# A nanobody against a helical face of ribosome hibernation promoting factor

A helix that carries acidic side chains beside small, less polar ones poses a double problem for a binder. Covering its nonpolar surface displaces water, yet any carboxylate covered along with it needs new polar partners. A nanobody modelled against ribosome hibernation promoting factor faced such a site. All structures and binding effects described here were predicted by computation, and none was measured.

Target sequence: MQFQLSGQQIEVTPALRDHATAKLDRLTRLDEKLISLAIVLSVDKLRQRAEGTLGVIGATLHAEATEADMYASIDVLFDKLVNQLRKHREKVSDKHQQEAREARQYG

Starting nanobody: QVQLVESGGGLVRTGGSLRLSCAASGSIFDGYLMKWYRQAPGLQREWIATITSSGNVLYASSVEGRFTGSRENEETVYLYLNNLEPEDTAVYYCEVSNYRTGESYWGQGTQVTVSS

Residues are numbered sequentially along each chain, without an antibody numbering scheme. In the starting model, the binder's CDR1 loop placed Leu33 against target Asp18 and Ala22, and Lys35 in a salt bridge with Asp18. In CDR2, Thr52, Ser53, Ser54 and Asn56 hydrogen-bonded to target Asp25, while Thr50 lay against target Thr21. Binder Trp47 and Leu58 covered target Arg17, and Tyr99 of CDR3 met target Ala22.

Each variant was made from, and compared with, the best design so far, called the reference.

## Around target Asp18 and the flanking binder loops

The change S97R, in CDR3, was disfavored by the calculation. Binder Ser97 had only grazed target Asp18, whereas arginine formed a salt bridge with it. However, binder Trp47 lost its packing on target Arg17, as did binder Thr50 on target Thr21. The new charge pair may have come at the expense of the fit elsewhere.

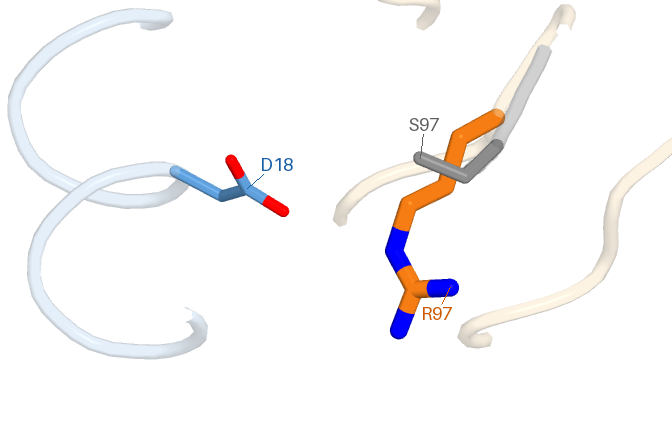
S97R beside target Asp18, with the old side chain in gray, the new one in orange and the target in blue. Only one of the repeated predictions is pictured each time, with dashes for its possible hydrogen bonds; the text counts only contacts that most of the models share.

With L33A in CDR1, computed binding went down sharply. The leucine had rested on target Asp18 and Ala22, and the alanine variant could not be placed reliably on the target. A methyl group was probably too small to fill that space.

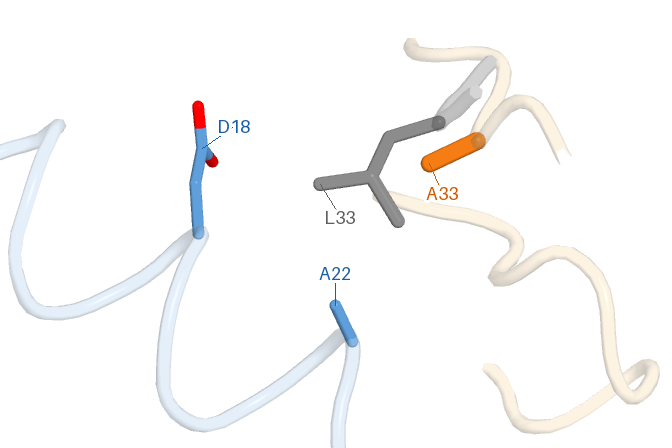
L33A laid onto the reference pose, with target Asp18 and Ala22.

R100K, in CDR3, made predicted binding stronger. Neither arginine nor lysine kept a steady contact with the target, so the contacts did not explain the gain. Lys100 was carried forward in the new reference.

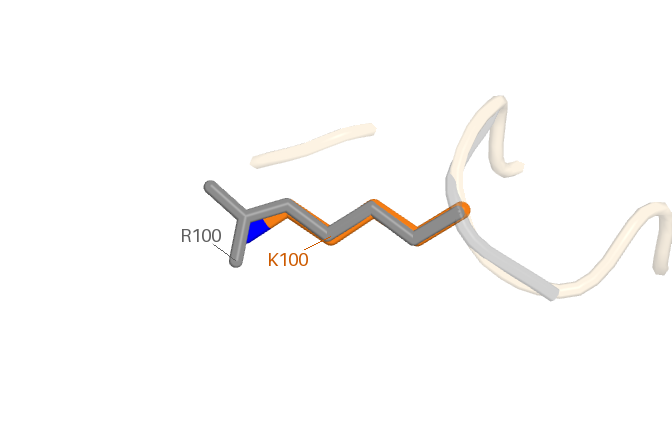
R100K, with no target residue close enough to be drawn.

G31D left computed binding about the same. This CDR1 position had no lasting contact with the target as either glycine or aspartate, consistent with its tolerance of an added charge. The reference kept Gly31.

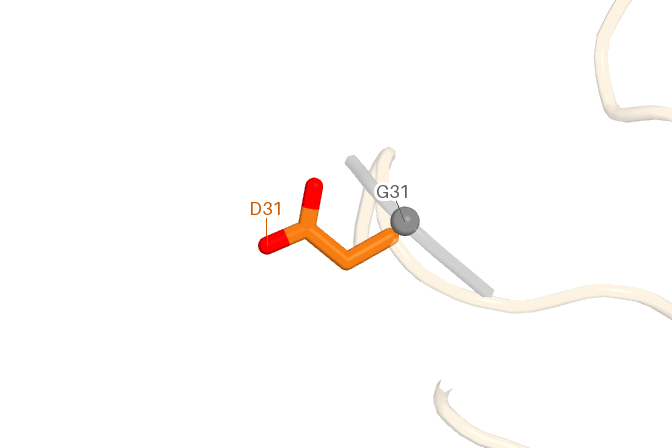
G31D, with no target residue within drawing distance.

S97R, now made alongside Lys100, was predicted to destabilize the complex greatly. Arginine again turned a glancing contact with target Asp18 into a salt bridge, and binder Trp47 and Thr50 again lost their packing. This time binder Asn56 also stopped packing against target Leu24. The salt bridge apparently could not make up for these losses, and the change was dropped.

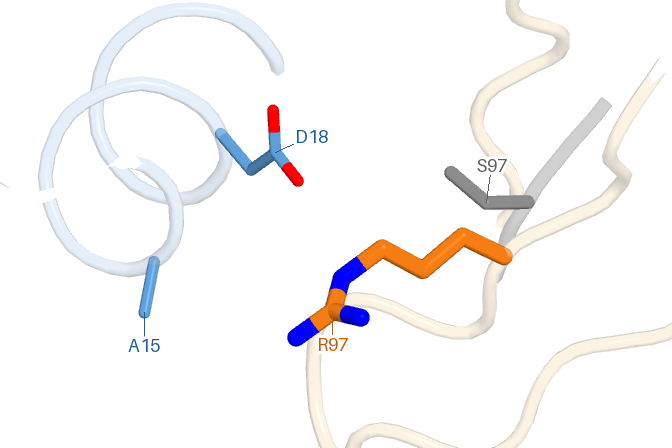
S97R with target Ala15 and Asp18.

## Along the helix from target Asp18 to Arg29

With S54L/S97R, the modelled interface improved. In CDR2, Leu54 gave up the serine's side-chain hydrogen bond to target Asp25 but kept the backbone one, and its packing extended from Asp25 to target Thr28 and Arg29. Binder Arg97 formed its salt bridge with target Asp18, this time without displacing Trp47 or Thr50 from their contacts, although binder Ser53 lost a hydrogen bond to Asp25.

Because S97R alone had been strongly disfavored on the same reference, S54L made the difference when Arg97 was present, perhaps by supporting the binder farther along the helix. Whether the arginine itself helped remained unknown, since S54L was never tried alone. Both changes entered the reference.

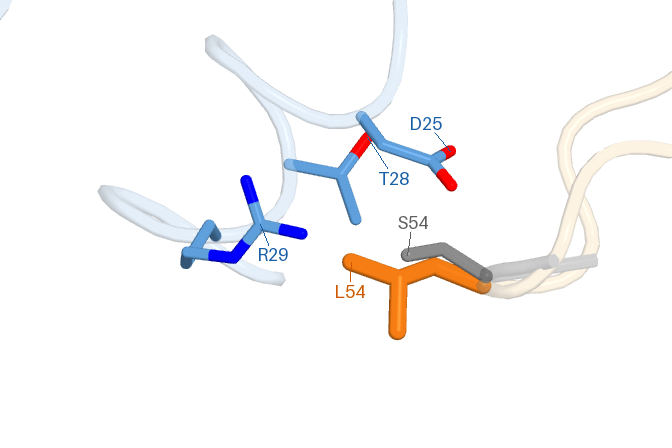
S54L with target Asp25, Thr28 and Arg29.

Predicted binding was far weaker for T50G/L54K, which gave no dependable model of the complex. Glycine removed the binder side chain that had lain on target Thr21, while lysine put a positive charge where leucine had touched target Arg29. Lost packing and charge repulsion were both plausible causes, but their effects could not be separated.

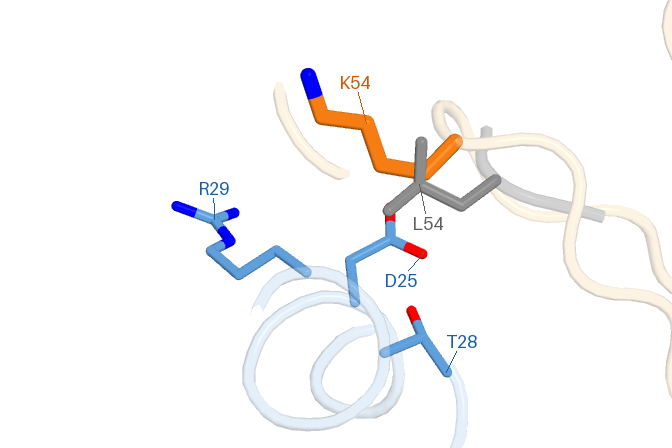
L54K with target Asp25, Thr28 and Arg29.

The calculation strongly disfavored L33R. Although arginine could in principle pair with target Asp18, no reliable binding arrangement emerged once it replaced the leucine lying on Asp18 and Ala22. Together with the alanine result, this suggested that binder position 33 needed nonpolar bulk of a suitable size.

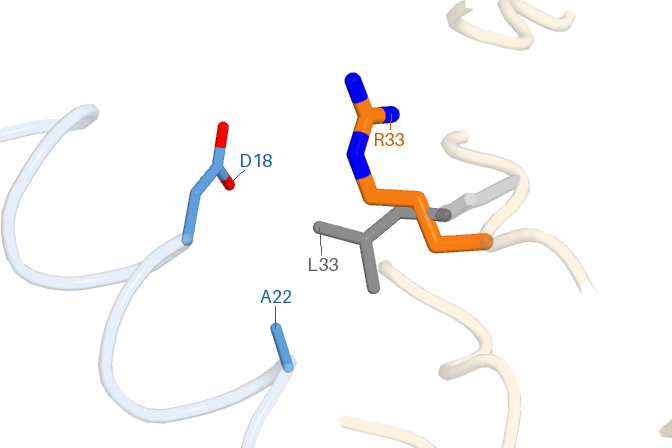
L33R laid onto the reference pose, with target Asp18 and Ala22.

L33I/L54Q made the modelled interface deteriorate markedly. Binder Ile33 still touched target Asp18 but no longer reached Ala22. Binder Gln54 kept the backbone hydrogen bond to target Asp25 and the packing on Asp25 and Arg29, but lost target Thr28. Binder Ser53 regained its hydrogen bond to Asp25. Reduced packing at either changed position may have outweighed that recovery.

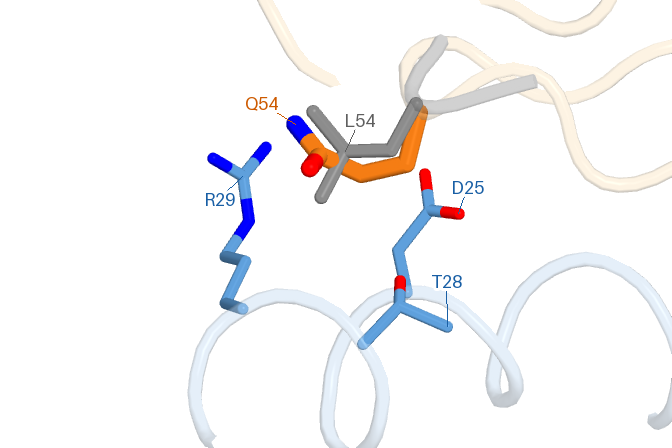
L54Q with target Asp25, Thr28 and Arg29.

Computed binding fell steeply with T52I in CDR2. The threonine had both packed on target Thr21 and hydrogen-bonded to target Asp25, and the variant had no convincing placement. Isoleucine is branched like threonine but is larger and lacks the hydroxyl, so it may have crowded the carboxylate while depriving it of a partner.

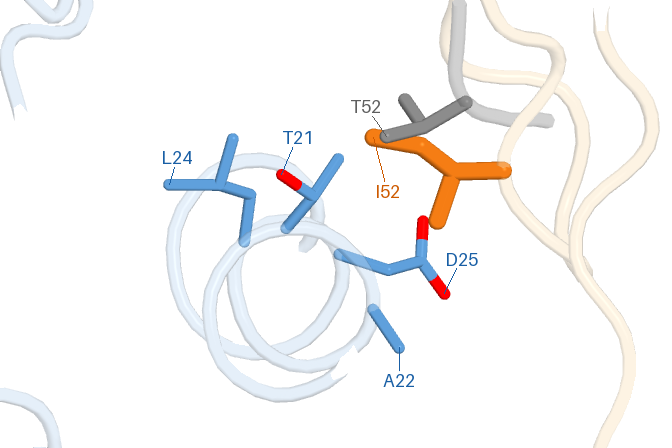
T52I with target Thr21, Ala22, Leu24 and Asp25.

L54S/R97Y was predicted to destabilize the complex substantially. Binder Ser54 and Ser53 recovered their hydrogen bonds to target Asp25, but the leucine's packing on target Thr28 and Arg29 disappeared. Binder Tyr97 lay against target Asp18 without the arginine's salt bridge. Either loss could have mattered, and the restored hydrogen bonds apparently did not compensate.

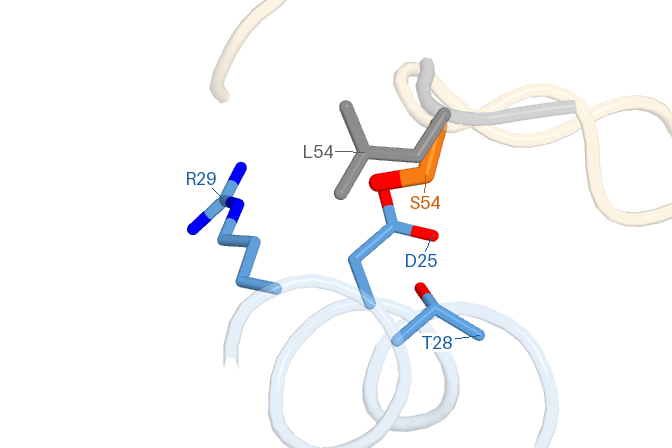
L54S with target Asp25, Thr28 and Arg29.

For L33I/Y99F, predicted binding was much weaker. Binder Ile33 lost target Ala22 and only brushed Asp18, whereas binder Phe99 met Ala22 as tyrosine had. The contacts pointed toward position 33, where isoleucine branches closer to the backbone than leucine does. L33I was never made alone, however, so a cost from removing the tyrosine hydroxyl could not be excluded.

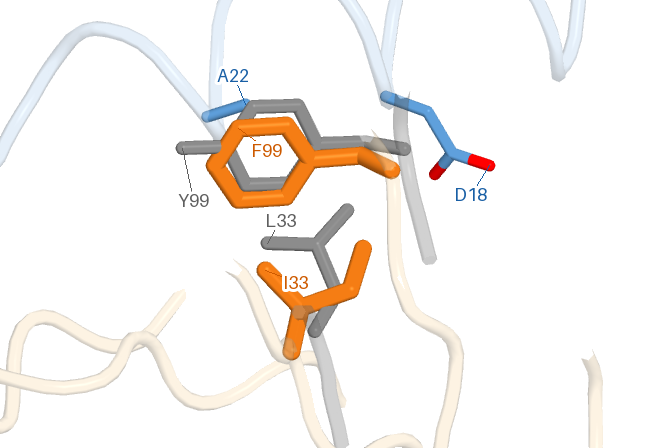
Y99F and L33I with target Asp18 and Ala22.

## CDR1 beside the contact surface

M34R was favored by the calculation. Although it lay between binder Leu33 and Lys35, position 34 made no persistent target contact as methionine or arginine. An indirect effect on the loop was possible, but the contacts at this position offered no explanation. Arg34 joined Leu54, Arg97 and Lys100 in the reference.

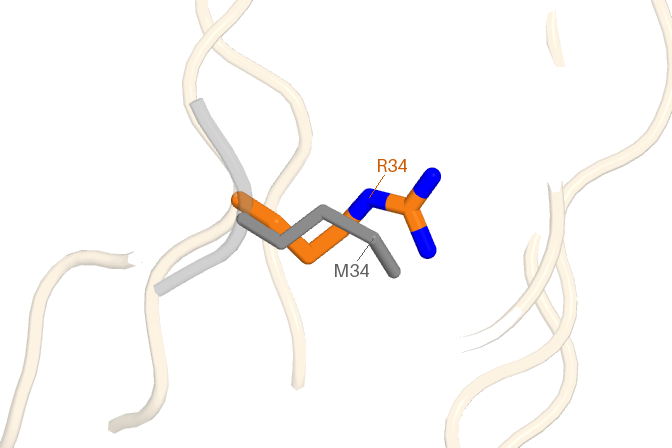
M34R, with no target residue near enough to be shown.

After F29D, predicted binding was essentially unchanged. Neither side chain at this CDR1 position engaged the target steadily. Binder Tyr99 lost a contact with target His19 that it had in the current reference, at no evident cost. Phe29 was retained.

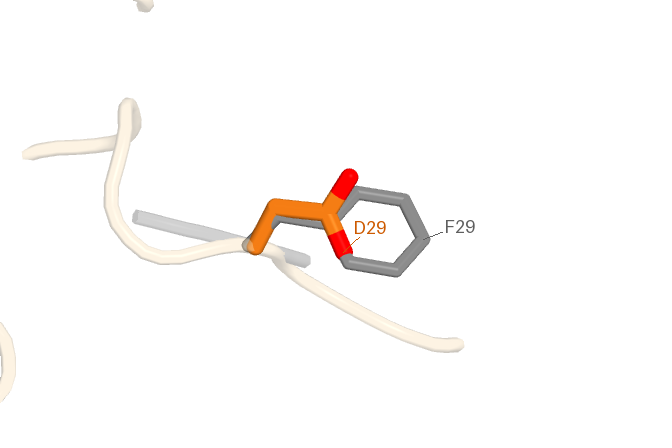
F29D, with no target residue close enough to appear.

## CDR2 against the helix

With L54I, computed binding went down by a large margin. Binder Leu54 in this reference packed on target Asp25 and Arg29. Isoleucine kept those contacts and the backbone hydrogen bond, and also touched target Thr28. Elsewhere, though, binder Trp47 and Thr50 came away from target Arg17 and Thr21. The different branching may have shifted the binder, preserving the local contacts while spoiling more distant ones.

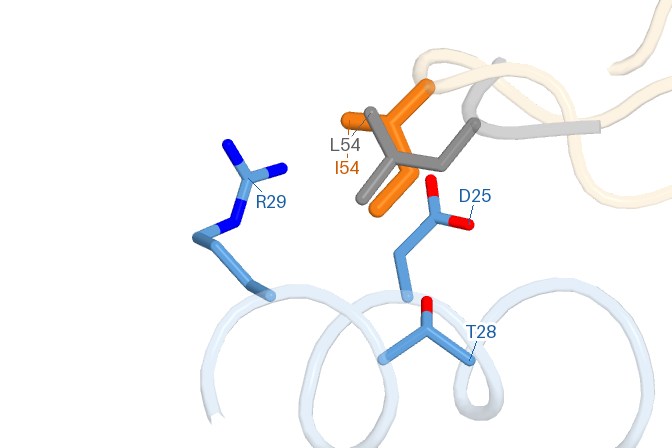
L54I with target Asp25, Thr28 and Arg29.

The modelled interface deteriorated with T50V. Valine, which has a methyl in place of threonine's hydroxyl, still lay against target Thr21, but binder Tyr99 lost its packing on target Asp18 and His19. Since the side chains are similar in size, the hydroxyl may have helped position the binding surface. The reference kept Thr50.

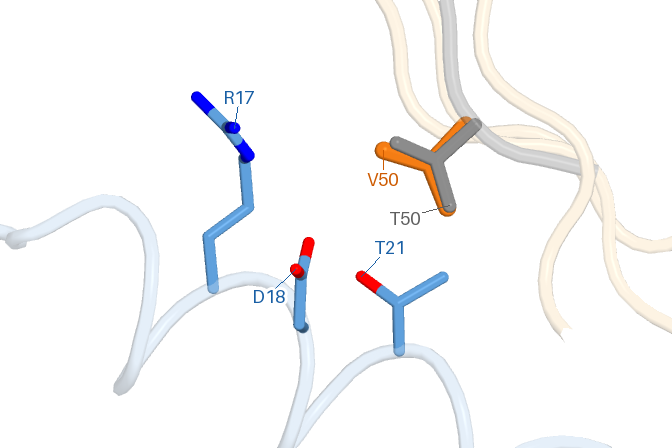
T50V with target Arg17, Asp18 and Thr21.

## The interface as a whole

The best design carried M34R/S54L/S97R/R100K, and its predicted binding was far stronger than that of the starting nanobody. Its interface was modelled with confidence.

Final nanobody: QVQLVESGGGLVRTGGSLRLSCAASGSIFDGYLRKWYRQAPGLQREWIATITSLGNVLYASSVEGRFTGSRENEETVYLYLNNLEPEDTAVYYCEVRNYKTGESYWGQGTQVTVSS

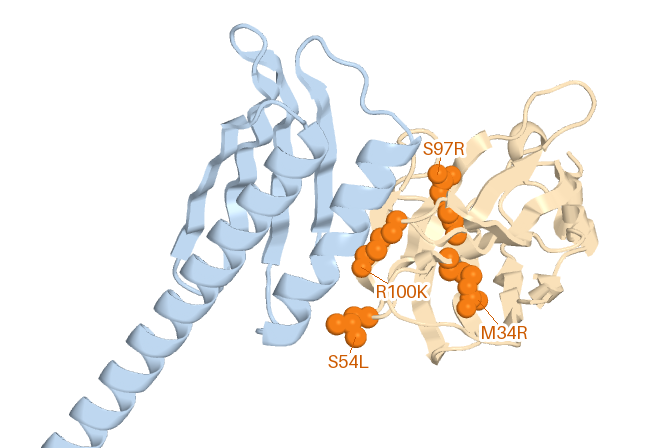
The final complex, with the target in pale blue, the binder in pale orange and the side chains that differ from the start as orange spheres.

Around target Asp18 and Ala22, the predictions favored leucine at binder position 33, accompanied by the charge of Lys35 and the aromatic ring of Tyr99. Binder Arg97 added a salt bridge to Asp18, but was favored only together with Leu54. At target Asp25, they favored a polar rim on the binder, formed by Thr52, Asn56 and the backbone at positions 53 and 54, with the Leu54 side chain reaching target Arg29. Binder Thr50 on target Thr21, Trp47 on target Arg17, and Leu58 on target Phe3 and Arg17 completed the surface. The roles of binder Lys35, Trp47, Ser53, Asn56 and Leu58 rested on modelled contacts alone, while Arg34 and Lys100 were favored without steady contacts.

The predictions argued against shrinking or charging binder Leu33 and against replacing the hydroxyls of Thr50 or Thr52 with nonpolar groups. Every variant with isoleucine at position 33 or 54 was also disfavored. Overall, they favored polar partners for the target's aspartates set among well-fitted leucines, and disfavored new contacts that cost the packing on target Arg17 and Thr21.